User: The target is the DUF4435 domain-containing protein from Eubacteriales.
Target sequence: MDSIRENRTKEDVVDEVRMMFSADIKGKLSIVLVEGSDDIRFMKIVMEENVACIESPYGKHGLEDLMNTDDPVIQRKEVIAVRDKDYMDLTQLPDRFFVYDGCCLETMILKDLEISESFHRENYKGTATKESYILGAMSQLAPYSILRRINEQENGEIAFQKCKFGHLIDGETLKIEDLFDKVGQADKLQTCVEEAKSIVEENELWNITNGHDLCTYLGTVSNLGKNRLGEEGVRNILFGMYRKNDFKKTKLYDTLLQYQTRNGLKFVSE
Starting nanobody sequence, numbered straight along the chain: QVQLVESGGGLVQAEGSLRLSCLVSGDISFIIFMGWYRQAPGKQREFVARINYFGGTKYADSVRGRFTISKDNSKKTLYLQMGSLQPEDTAVYYCRLLDLGSYWGQGTQVTVSS

A model of the two together, with the target as the first chain:
Amino acid sequence: MDSIRENRTKEDVVDEVRMMFSADIKGKLSIVLVEGSDDIRFMKIVMEENVACIESPYGKHGLEDLMNTDDPVIQRKEVIAVRDKDYMDLTQLPDRFFVYDGCCLETMILKDLEISESFHRENYKGTATKESYILGAMSQLAPYSILRRINEQENGEIAFQKCKFGHLIDGETLKIEDLFDKVGQADKLQTCVEEAKSIVEENELWNITNGHDLCTYLGTVSNLGKNRLGEEGVRNILFGMYRKNDFKKTKLYDTLLQYQTRNGLKFVSE
Amino acid sequence: QVQLVESGGGLVQAEGSLRLSCLVSGDISFIIFMGWYRQAPGKQREFVARINYFGGTKYADSVRGRFTISKDNSKKTLYLQMGSLQPEDTAVYYCRLLDLGSYWGQGTQVTVSS
């Protein structure tokens, strides 16, 4: 028998939300809808205890569809969505949607200097310094990050999630040509490299670099000469370090705080 | 630890040239994302030029066509070739490593006389 969570529909999530509000005797429940289980793990670190975090059935597309449901229970101000920014134009961000700083959750976490320096000290086995190693990783990935953006903008079918590229990292050097070959896009390498030359601000790299790619790079370099640390392992280490006080430094926290204050709600501690 | 040491500054007459160098020392494998900034007395530090991992460059409008940024990864050195210098270019010039922590050098004085 399949579990109800393995076969969940949008309507199943709506019913779950309705049941939760019906059981909310004290009227203090707030709900955060998210794309995946890693987001739920993160929200348990940073959200107040009255906040329930619920995974959408189909990733970010399912999250958008769920939030657009014409049902009063979903349209409550107590129900918000938190998602990756990816390559979205934030001027088109719908009401009650919130985004992690940078490209995605992992970039928001690693942008914290205490976190990134601690990860370097405990795990990173390359020669790049605690100040440069993430920028170095993001810089080498930049043509691939541009390819991801183009693919999303053109509704392309490149299967990025199927690309394991850790073996294309030699020491600290990503073999970017081989990576483009592996995804069948060798003909786009020159264009993506030329566009990467226009990235002259540090913050641009934080806004385009995919979290899975960054974690794959960091995991590969972090375990030189032994079993490689996978992207999930990197993510587990990052979640183990992260605290509520770290979250208070983010723009996401500021926007959530403004929303809860304006509406008399509780998501995050002051 | 990483250190940035600027050199090549000095006194030069208007329309003259100088080449600034920034030696990156310490435990670093390659130049990733670096640049030059300058600060005239009583003014805020301003952007001059930067270079990225792939060799892409950006210049402030006030120096475009007169200044050229470059790097030599084997020597771990960043350069700023400054031509057609004017008194308005008088400043302390800093190199900067653009990482999470951002490192600055101590600066080198450039003085352009009339």
């Amino acid at each position: 028998m399949d579990s109800i969570r393995e076969n969940r529909t949008k309507e199943d999530v709506v019913d779950e939300v309705r049941m939760m509000f019906s059981a909310d005797i004290k009227g203090k429940l707030s709900i955060v809808l998210v794309e995946g289980s890693d987001d739920i793990r993160f929200m348990k670190i940073v959200m107040e205890e009255n906040v329930a975090c619920i995974e959408s059935p189909y990733g970010k597309h399912g999250l958008e569809d769920l939030m657009n449901t014409d049902d009063p229970v979903i349209q409550r101000k107590e129900v918000i969505a938190v998602r990756d920014k990816d390559y979205m134009d934030l001027t088109q961000l719908p009401d009650r949607f919130f985004v992690y700083d940078g490209c995605c959750l992992e970039t928001m976490i690693l942008k914290d200097l205490e976190i990134s320096e601690s990860f370097h000290r405990e795990n990173y086995k390359g020669t790049a310094t605690k100040e440069s190693y993430i920028l170095g990783a993001m810089s080498q990935l930049a043509p691939y990050s541009i390819l991801r953006r183009i693919n999303e903008q053109e509704n392309g079918e490149i299967a990025f999630q199927k690309c394991k590229f850790g073996h294309l990292i030699d020491g600290e050097t990503l073999k970017i040509e081989d990576l483009f070959d592996k995804v069948g896009q060798a003909d786009k390498l020159q264009t993506c490299v030329e566009e990467a030359k226009s990235i002259v601000e540090e913050n641009e790299l934080w806004n385009i670099t995919n979290g899975h790619d960054l974690c794959t790079y960091l995991g590969t370099v972090s375990n030189l000469g032994k079993n490689r640390l996978g992207e999930e392992g990197v993510r587990n280490i990052l979640f183990g370090m992260y605290r509520k006080n770290d979250f208070k430094k983010t723009k996401l926290y500021d926007t959530l705080l403004q929303y809860q204050t304006r509406n008399g709600l509780k998501f995050v501690s002051e | 630890q990483v250190q940035l040491v600027e050199s090549g500054g000095g006194l030069v007459q208007a329309e003259g040239s100088l080449r600034l160098s920034c030696l990156v020392s310490g435990d670093i494998s390659f130049i990733i994302f670096m640049g030059w900034y300058r600060q005239a007395p009583g003014k805020q530090r301003e952007f001059v030029a930067r270079i990225n991992y792939f060799g892409g460059t950006k210049y402030a409008d006030s120096v475009r066509g007169r200044f050229t940024i470059s790097k030599d990864n084997s020597k771990k050195t960043l350069y700023l070739q400054m031509g057609s210098l004017q008194p308005e270019d008088t400043a302390v010039y800093y190199c900067r490593l653009l990482d999470l922590g951002s490192y600055w050098g101590q600066g080198t004085q450039v003085t352009v006389s009339s």
The effects discussed here are all computed, read from predicted structures that are scored where the two proteins meet, and nothing has been measured. The first candidate changes two neighbours in CDR3, D99S/L100N. What happens?

Reply: Predicted binding is improved, and by a large margin. In the starting model, the binder's D99 packs against the target's S132, while L100 only grazes L113, E131 and E202. After the swaps, the backbone of S99 hydrogen-bonds to S132. N100 hydrogen-bonds to T127, packs against A128 and pairs backbone to backbone with T129. The pose also shifts, costing F33 its contacts with I199 and E201. A polar asparagine probably suits T127 better than a greasy leucine, but the swaps came together, so neither earns the credit alone. Both are carried forward.

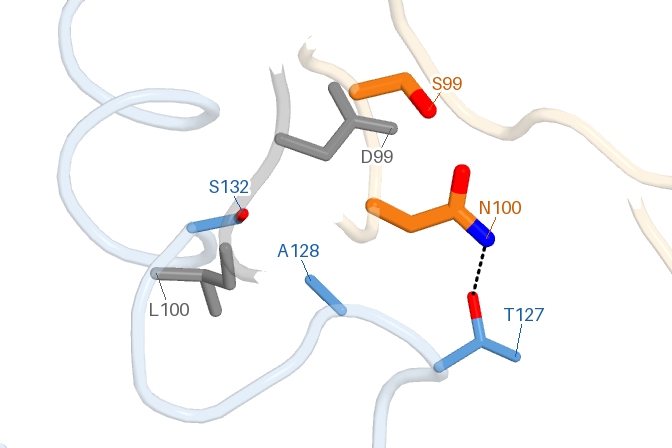
D99S and L100N near target residues T127, A128 and S132, with old side chains in gray, new ones in orange and the target's residues in blue. In every panel, a dashed line is a polar contact in that particular model; a bond that most other predictions lack is treated as absent in the text.

User: Next is F30N/F54Y, one swap in CDR1 and one in CDR2. How does it compare with the incumbent?

Reply: It is a far poorer predicted binder. F30 packs on the target's A128, G136, Q140 and E172, and F54 on A142, P143, A196 and K197. In the new model N30 hydrogen-bonds to Q140, and the side chain of Y54 hydrogen-bonds to the backbone of S139 and Q140 while still packing on P143 and A196. Meanwhile the binder's S29 loses its contacts with E172. Gains and losses both appear, and the contacts don't explain so large a drop. The incumbent stays.

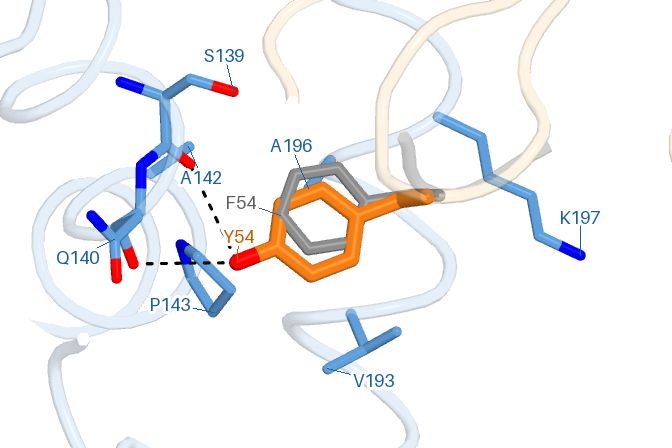
F54Y near target residues S139, Q140, A142, P143, V193, A196 and K197.

User: What about F33L/G56W/K58N, which touches CDR1 once and CDR2 twice?

Reply: The modelled interaction gets much weaker. The prediction no longer settles on a reliable placement, so there are no new contacts to read. In the incumbent, F33 packs on the target's V200, G56 makes only slight contact with K197 and V200, and K58 packs on V200 and E201 and forms a salt bridge with E201. Tryptophan is very bulky for a spot held by glycine, which may be part of the problem. None of the three is kept.

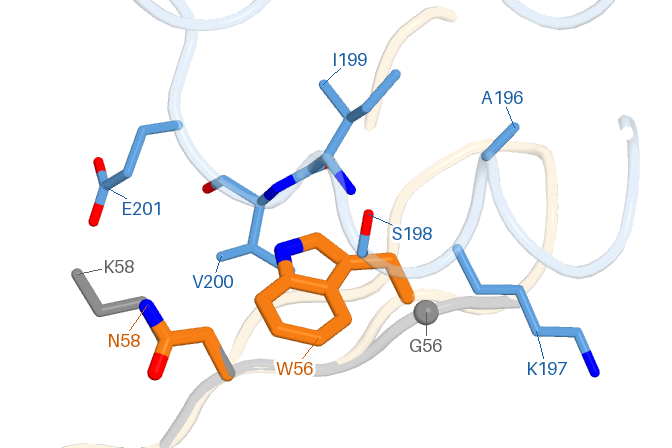
G56W and K58N near target residues A196, K197, S198, I199, V200 and E201.

User: Now S29R/F33E/N52K, which puts three charged side chains into CDR1 and CDR2.

Reply: Predicted binding is sharply reduced, again without a dependable pose. S29 had hydrogen bonds to the target's T127 and E172, F33 packed on V200, and the side chain of N52 hydrogen-bonded to the backbone of A196, K197 and I199. Like charges may contribute, since K52 would sit near the target's K197 and E33 close to E201 and E202. The trio can't be untangled, and the incumbent remains.

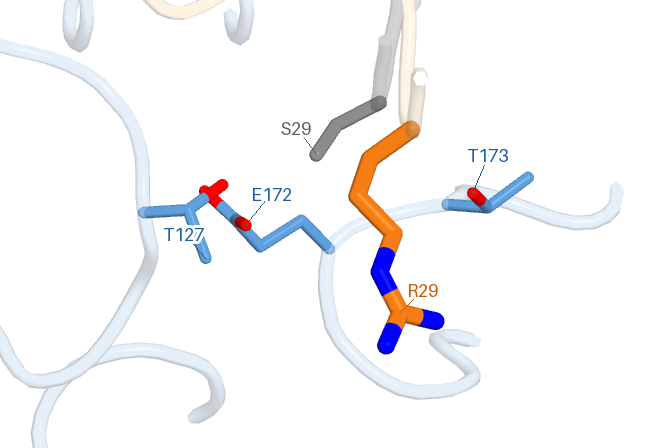
S29R near target residues T127, E172 and T173.

User: Does F30N/F33I/G55L fare any differently?

Reply: Predicted binding is weaker, plainly though not as drastically. The binder takes up a different pose. N30 hardly meets the target beyond a light brush with S132, whereas F30 had packed on four residues. I33 moves from V200 to L135, and L55 packs on S139, A142 and A196, where G55 had only grazed K197. The leucine's added bulk may help push the binder into this other arrangement. The incumbent is unchanged.

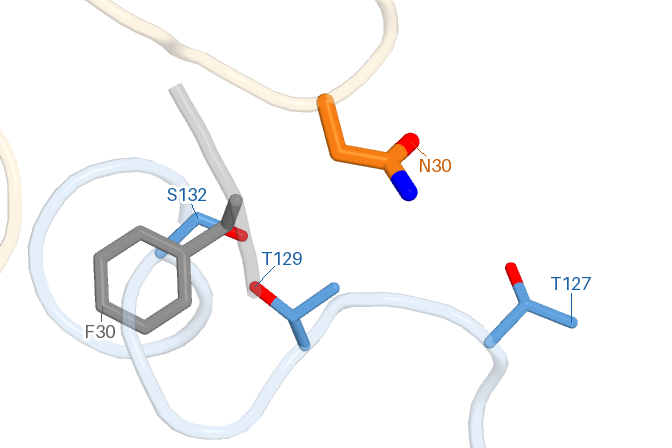
F30N near target residues T127, T129 and S132.

User: And S29E/S99R/G101Y, with one swap in CDR1 and two in CDR3?

Reply: This candidate is a much poorer predicted binder, and its pose is not trustworthy. It replaces S29, which hydrogen-bonds to T127 and E172, S99, whose backbone hydrogen-bonds to S132, and G101, which lies only lightly against T129 and S132. A glutamate at 29 would bring a negative charge up to the target's E172, a likely source of repulsion. How much each swap contributes is unknown, and none is adopted.

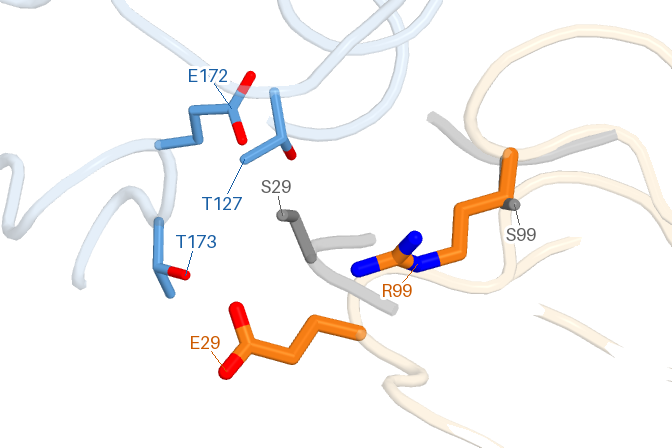
S29E and S99R near target residues T127, E172 and T173.

User: Back in CDR3, S99T/N100W makes one small change and one large one. What does the model say?

Reply: Predicted binding drops steeply, even though many contacts survive. T99 keeps the backbone hydrogen bond to S132. W100 keeps the backbone pairing with T129 and packs on A128, G136 and E172, but the asparagine's hydrogen bond to T127 is gone. Nearby, S29 loses E172 and F30 loses A128. Tryptophan's size may be crowding these neighbours. The incumbent holds.

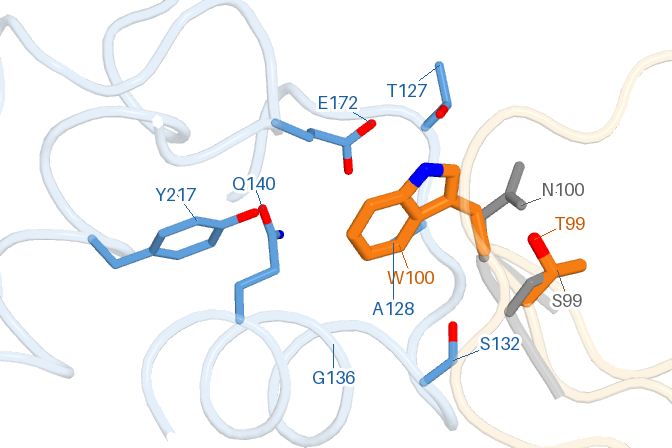
S99T and N100W near target residues T127, A128, S132, G136, Q140, E172 and Y217.

User: What about N52V/G56W, both in CDR2?

Reply: The modelled interaction becomes far weaker, with no settled pose. N52's side chain holds the target's backbone at A196, K197 and I199, and valine has no polar group to do that, which probably matters. G56W comes along too, so the fall can't be pinned on position 52. Neither swap goes forward.

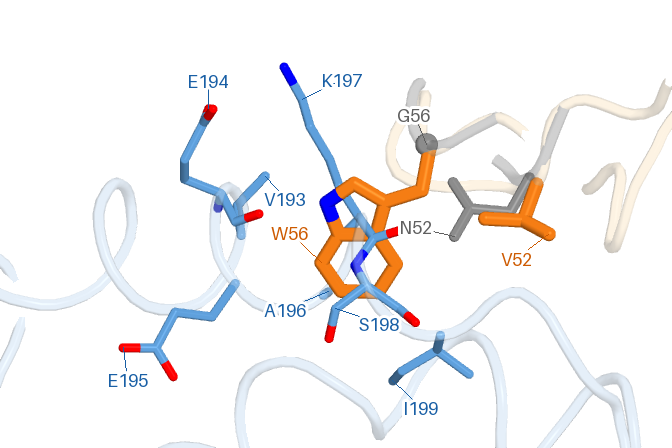
N52V and G56W near target residues V193, E194, E195, A196, K197, S198 and I199.

User: Then Y53V/N100L, which puts leucine back at position 100?

Reply: It is a much poorer predicted binder, with no firm placement. Y53 has no steady target contact in the incumbent, while N100 hydrogen-bonds to T127, packs on A128 and pairs with T129. Leucine's side chain can't replace that hydrogen bond, which may be part of the loss, though Y53V isn't tested separately. The incumbent keeps Y53 and N100.

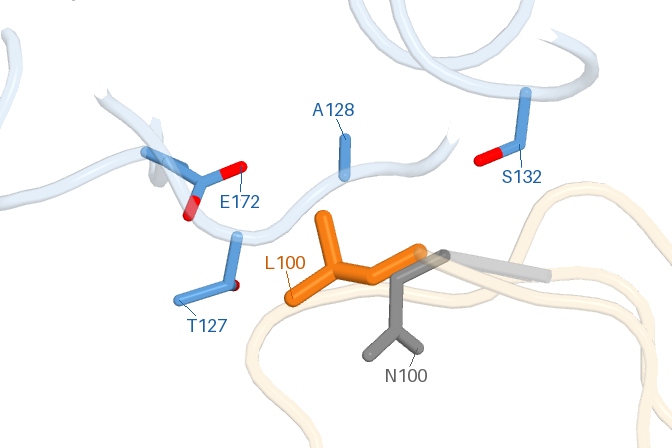
N100L near target residues T127, A128, S132 and E172.

User: F30L/G56D/L98I spreads one swap over each CDR. How does it do?

Reply: Predicted binding is sharply reduced, and the pose is lost. F30 had packed on A128, G136, Q140 and E172, while G56 and L98 made only slight contacts, G56 with K197 and V200, L98 with S132, L135 and E202. Two of these swaps are conservative, and an aspartate near the target's K197 might even seem favourable. The contacts don't account for the size of the fall. The incumbent stands.

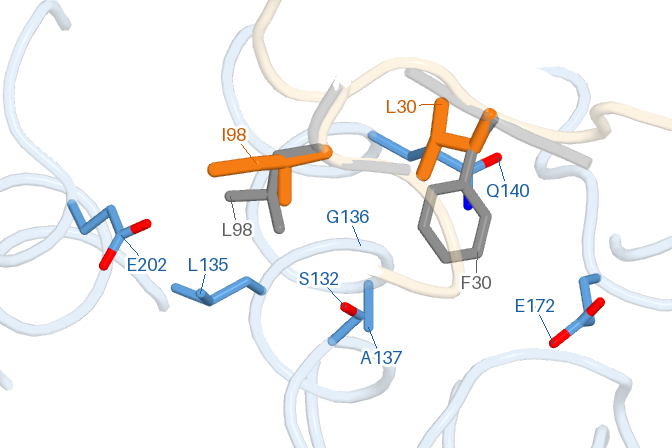
F30L and L98I near target residues S132, L135, G136, A137, Q140, E172 and E202.

User: Here is F30N again, now in F30N/F33Y/Y53R. Better or worse?

Reply: Predicted binding is improved. N30 hydrogen-bonds to and packs on the target's Q140, replacing F30's broader packing. Y33 packs on E202 instead of V200. R53 packs on S139 and Q140, where Y53 had no steady contact. The cost is S29's contacts with E172. More polar side chains may suit this polar stretch around S139 and Q140, but the three swaps can't be ranked. All three join S99 and N100 in the new incumbent.

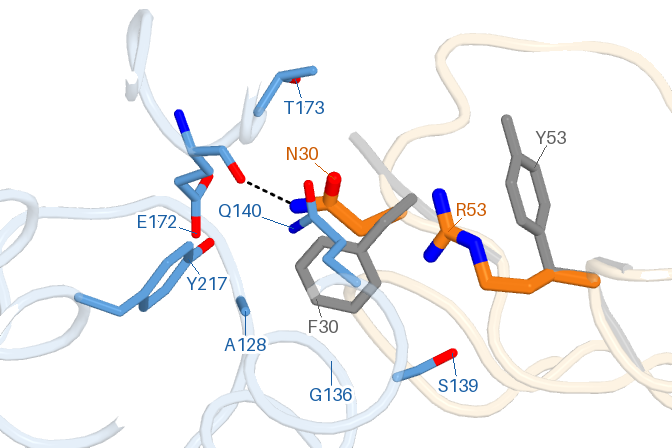
F30N and Y53R near target residues A128, G136, S139, Q140, E172, T173 and Y217.

User: On that incumbent, what does F54Y/K58L do?

Reply: Predicted binding is essentially unchanged. Y54 still packs on P143, A196 and K197, and its side chain gains hydrogen bonds to the backbone of S139 and Q140. L58 keeps packing on V200 and E201 but gives up the lysine's salt bridge with E201. Perhaps that loss is tolerable because the binder's R50 also pairs with E201. With no gain, the incumbent keeps F54 and K58.

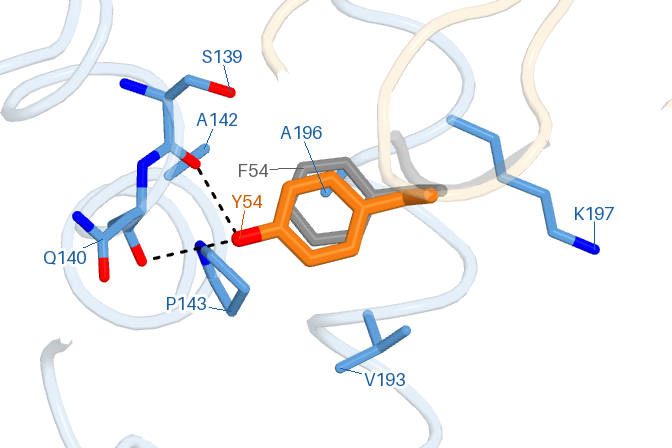
F54Y near target residues S139, Q140, A142, P143, V193, A196 and K197.

User: And S29A/Y33V/S99R?

Reply: The modelled interaction gets far weaker, and no reliable pose emerges. S29 now only brushes T127, Y33 packs on E202, and the backbone of S99 hydrogen-bonds to S132. Arginine is much larger than serine and may not fit at 99, but the other two swaps could matter as well. None is retained.

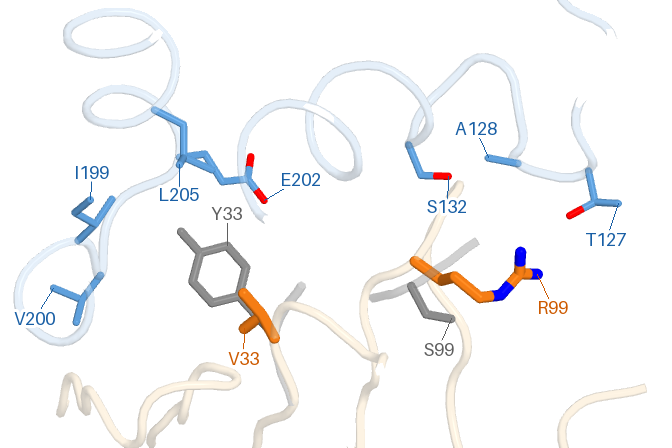
Y33V and S99R near target residues T127, A128, S132, I199, V200, E202 and L205.

User: K58L returns in K58L/S102D. What is the prediction?

Reply: It is about level with the incumbent. L58 packs on V200 but loses both the packing and the salt bridge with E201, and position 102 in CDR3 has no steady target contact before or after. As before, R50 may be enough to answer E201's charge. The incumbent is kept as it is.

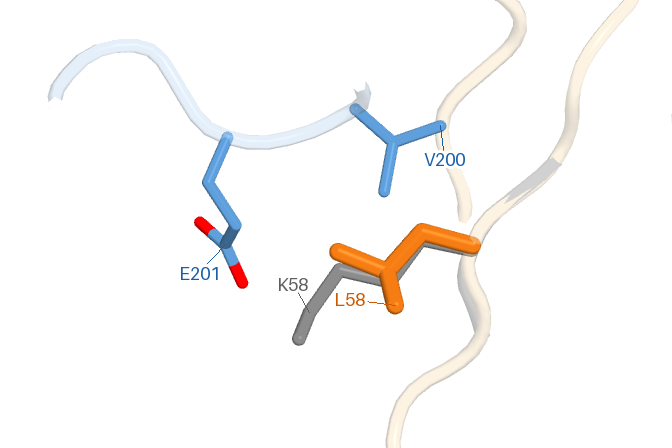
K58L near target residues V200 and E201.

User: What if the three recently changed positions change again, as N30T/Y33Q/R53Y?

Reply: Predicted binding falls heavily, with no dependable pose. At stake are N30's hydrogen bond to Q140, Y33's packing on E202 and R53's packing on S139 and Q140. Glutamine lacks tyrosine's aromatic ring, which may cost contact at 33, but the three effects can't be separated. N30, Y33 and R53 stay.

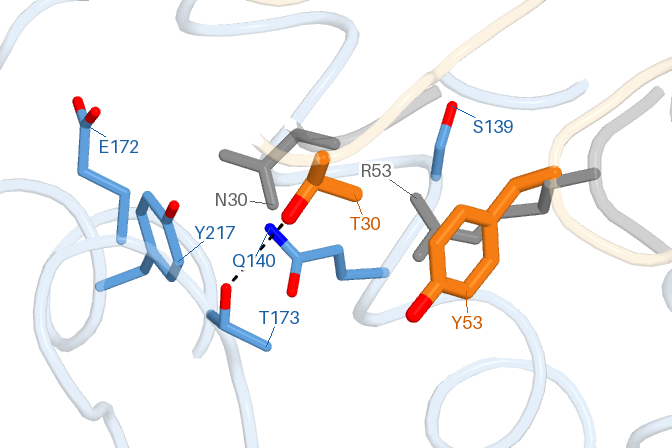
N30T and R53Y near target residues S139, Q140, E172, T173 and Y217.

User: Now R50D/N52P in CDR2.

Reply: This is a far poorer predicted binder, and its placement is uncertain. R50 forms a salt bridge with E201 and hydrogen-bonds through its side chain to the backbone of V200, while N52 holds the backbone of A196, K197 and I199. Aspartate would set a negative charge against the target's E201, so repulsion is a likely factor. The proline swap may hurt too. The incumbent is unchanged.

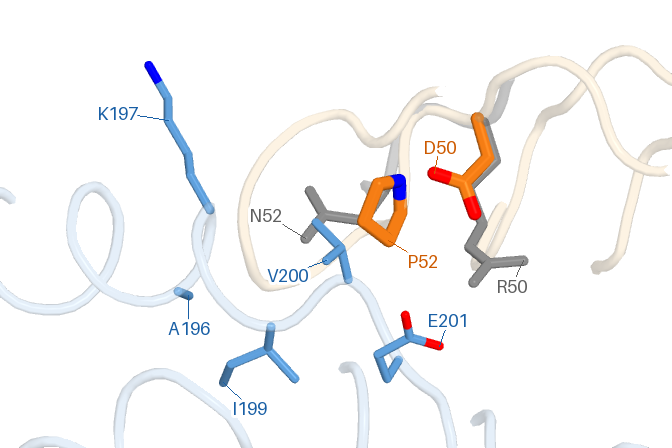
R50D and N52P near target residues A196, K197, I199, V200 and E201.

User: And Y33H/F54I/N100H, one swap in each CDR?

Reply: Predicted binding is much weaker, and the pose is not resolved. Y33 packs on E202, F54 on A142, P143, A196 and K197, and N100 on A128, with backbone hydrogen bonds to T129 and S132. Isoleucine has no aromatic ring to cover F54's patch, which may contribute, though the three swaps are inseparable. The incumbent remains.

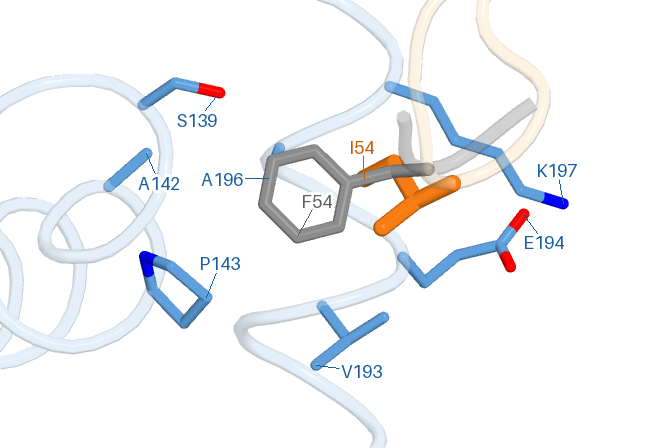
F54I near target residues S139, A142, P143, V193, E194, A196 and K197.

User: Which design is best overall, then?

Reply: The one carrying D99S/L100N and F30N/F33Y/Y53R. It is a far better predicted binder than the starting nanobody, and its modelled interface is confident.
Best design sequence: QVQLVESGGGLVQAEGSLRLSCLVSGDISNIIYMGWYRQAPGKQREFVARINRFGGTKYADSVRGRFTISKDNSKKTLYLQMGSLQPEDTAVYYCRLLSNGSYWGQGTQVTVSS

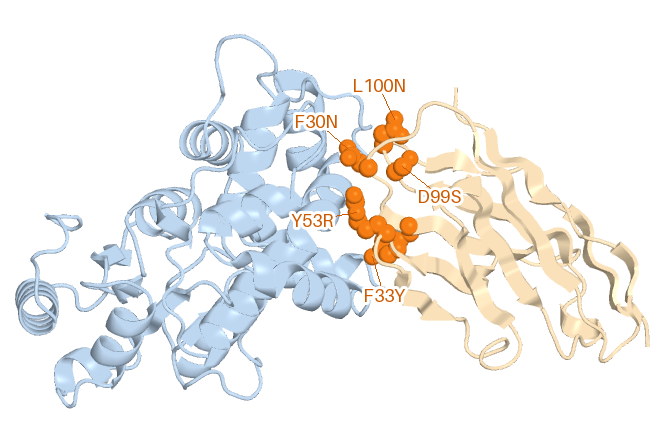
The whole final complex, with the target in pale blue, the binder in pale orange and the side chains that differ from the start as orange spheres.

User: So what does this target want from a binder?

Reply: The predictions favor a CDR2 that grips the target's 196–201 stretch with polar side chains. N52 holds its backbone, and lysine, valine and proline there all appear only in candidates that fall far behind. R50 answers E201, and the one charge reversal, made alongside N52P, fares badly. K58 looks less critical, since leucine twice leaves predicted binding about level.

At 54, an aromatic ring suits the patch formed by A142, P143, A196 and K197. Tyrosine holds level in one pairing but sits in a much weaker one with F30N, and isoleucine appears only in a losing trio. At 33, phenylalanine and tyrosine are the residues found in the incumbents; leucine, isoleucine, valine, glutamate, glutamine and histidine all occur in weaker candidates.

In CDR3, the predictions favor small S99 and polar N100 against the 127–132 loop. Arginine at 99, and tryptophan, leucine or histidine at 100, come only with large losses, always alongside other swaps. N30 and R53 suit S139 and Q140 in the best design, but F30N fails in two other combinations, so its value depends on its surroundings.

What to avoid, with less certainty, is bulk or charge at G55 and G56, and negative charge facing E201, E202 or E172. Most swaps were tested in groups, so single changes at these positions would be the clearest next check.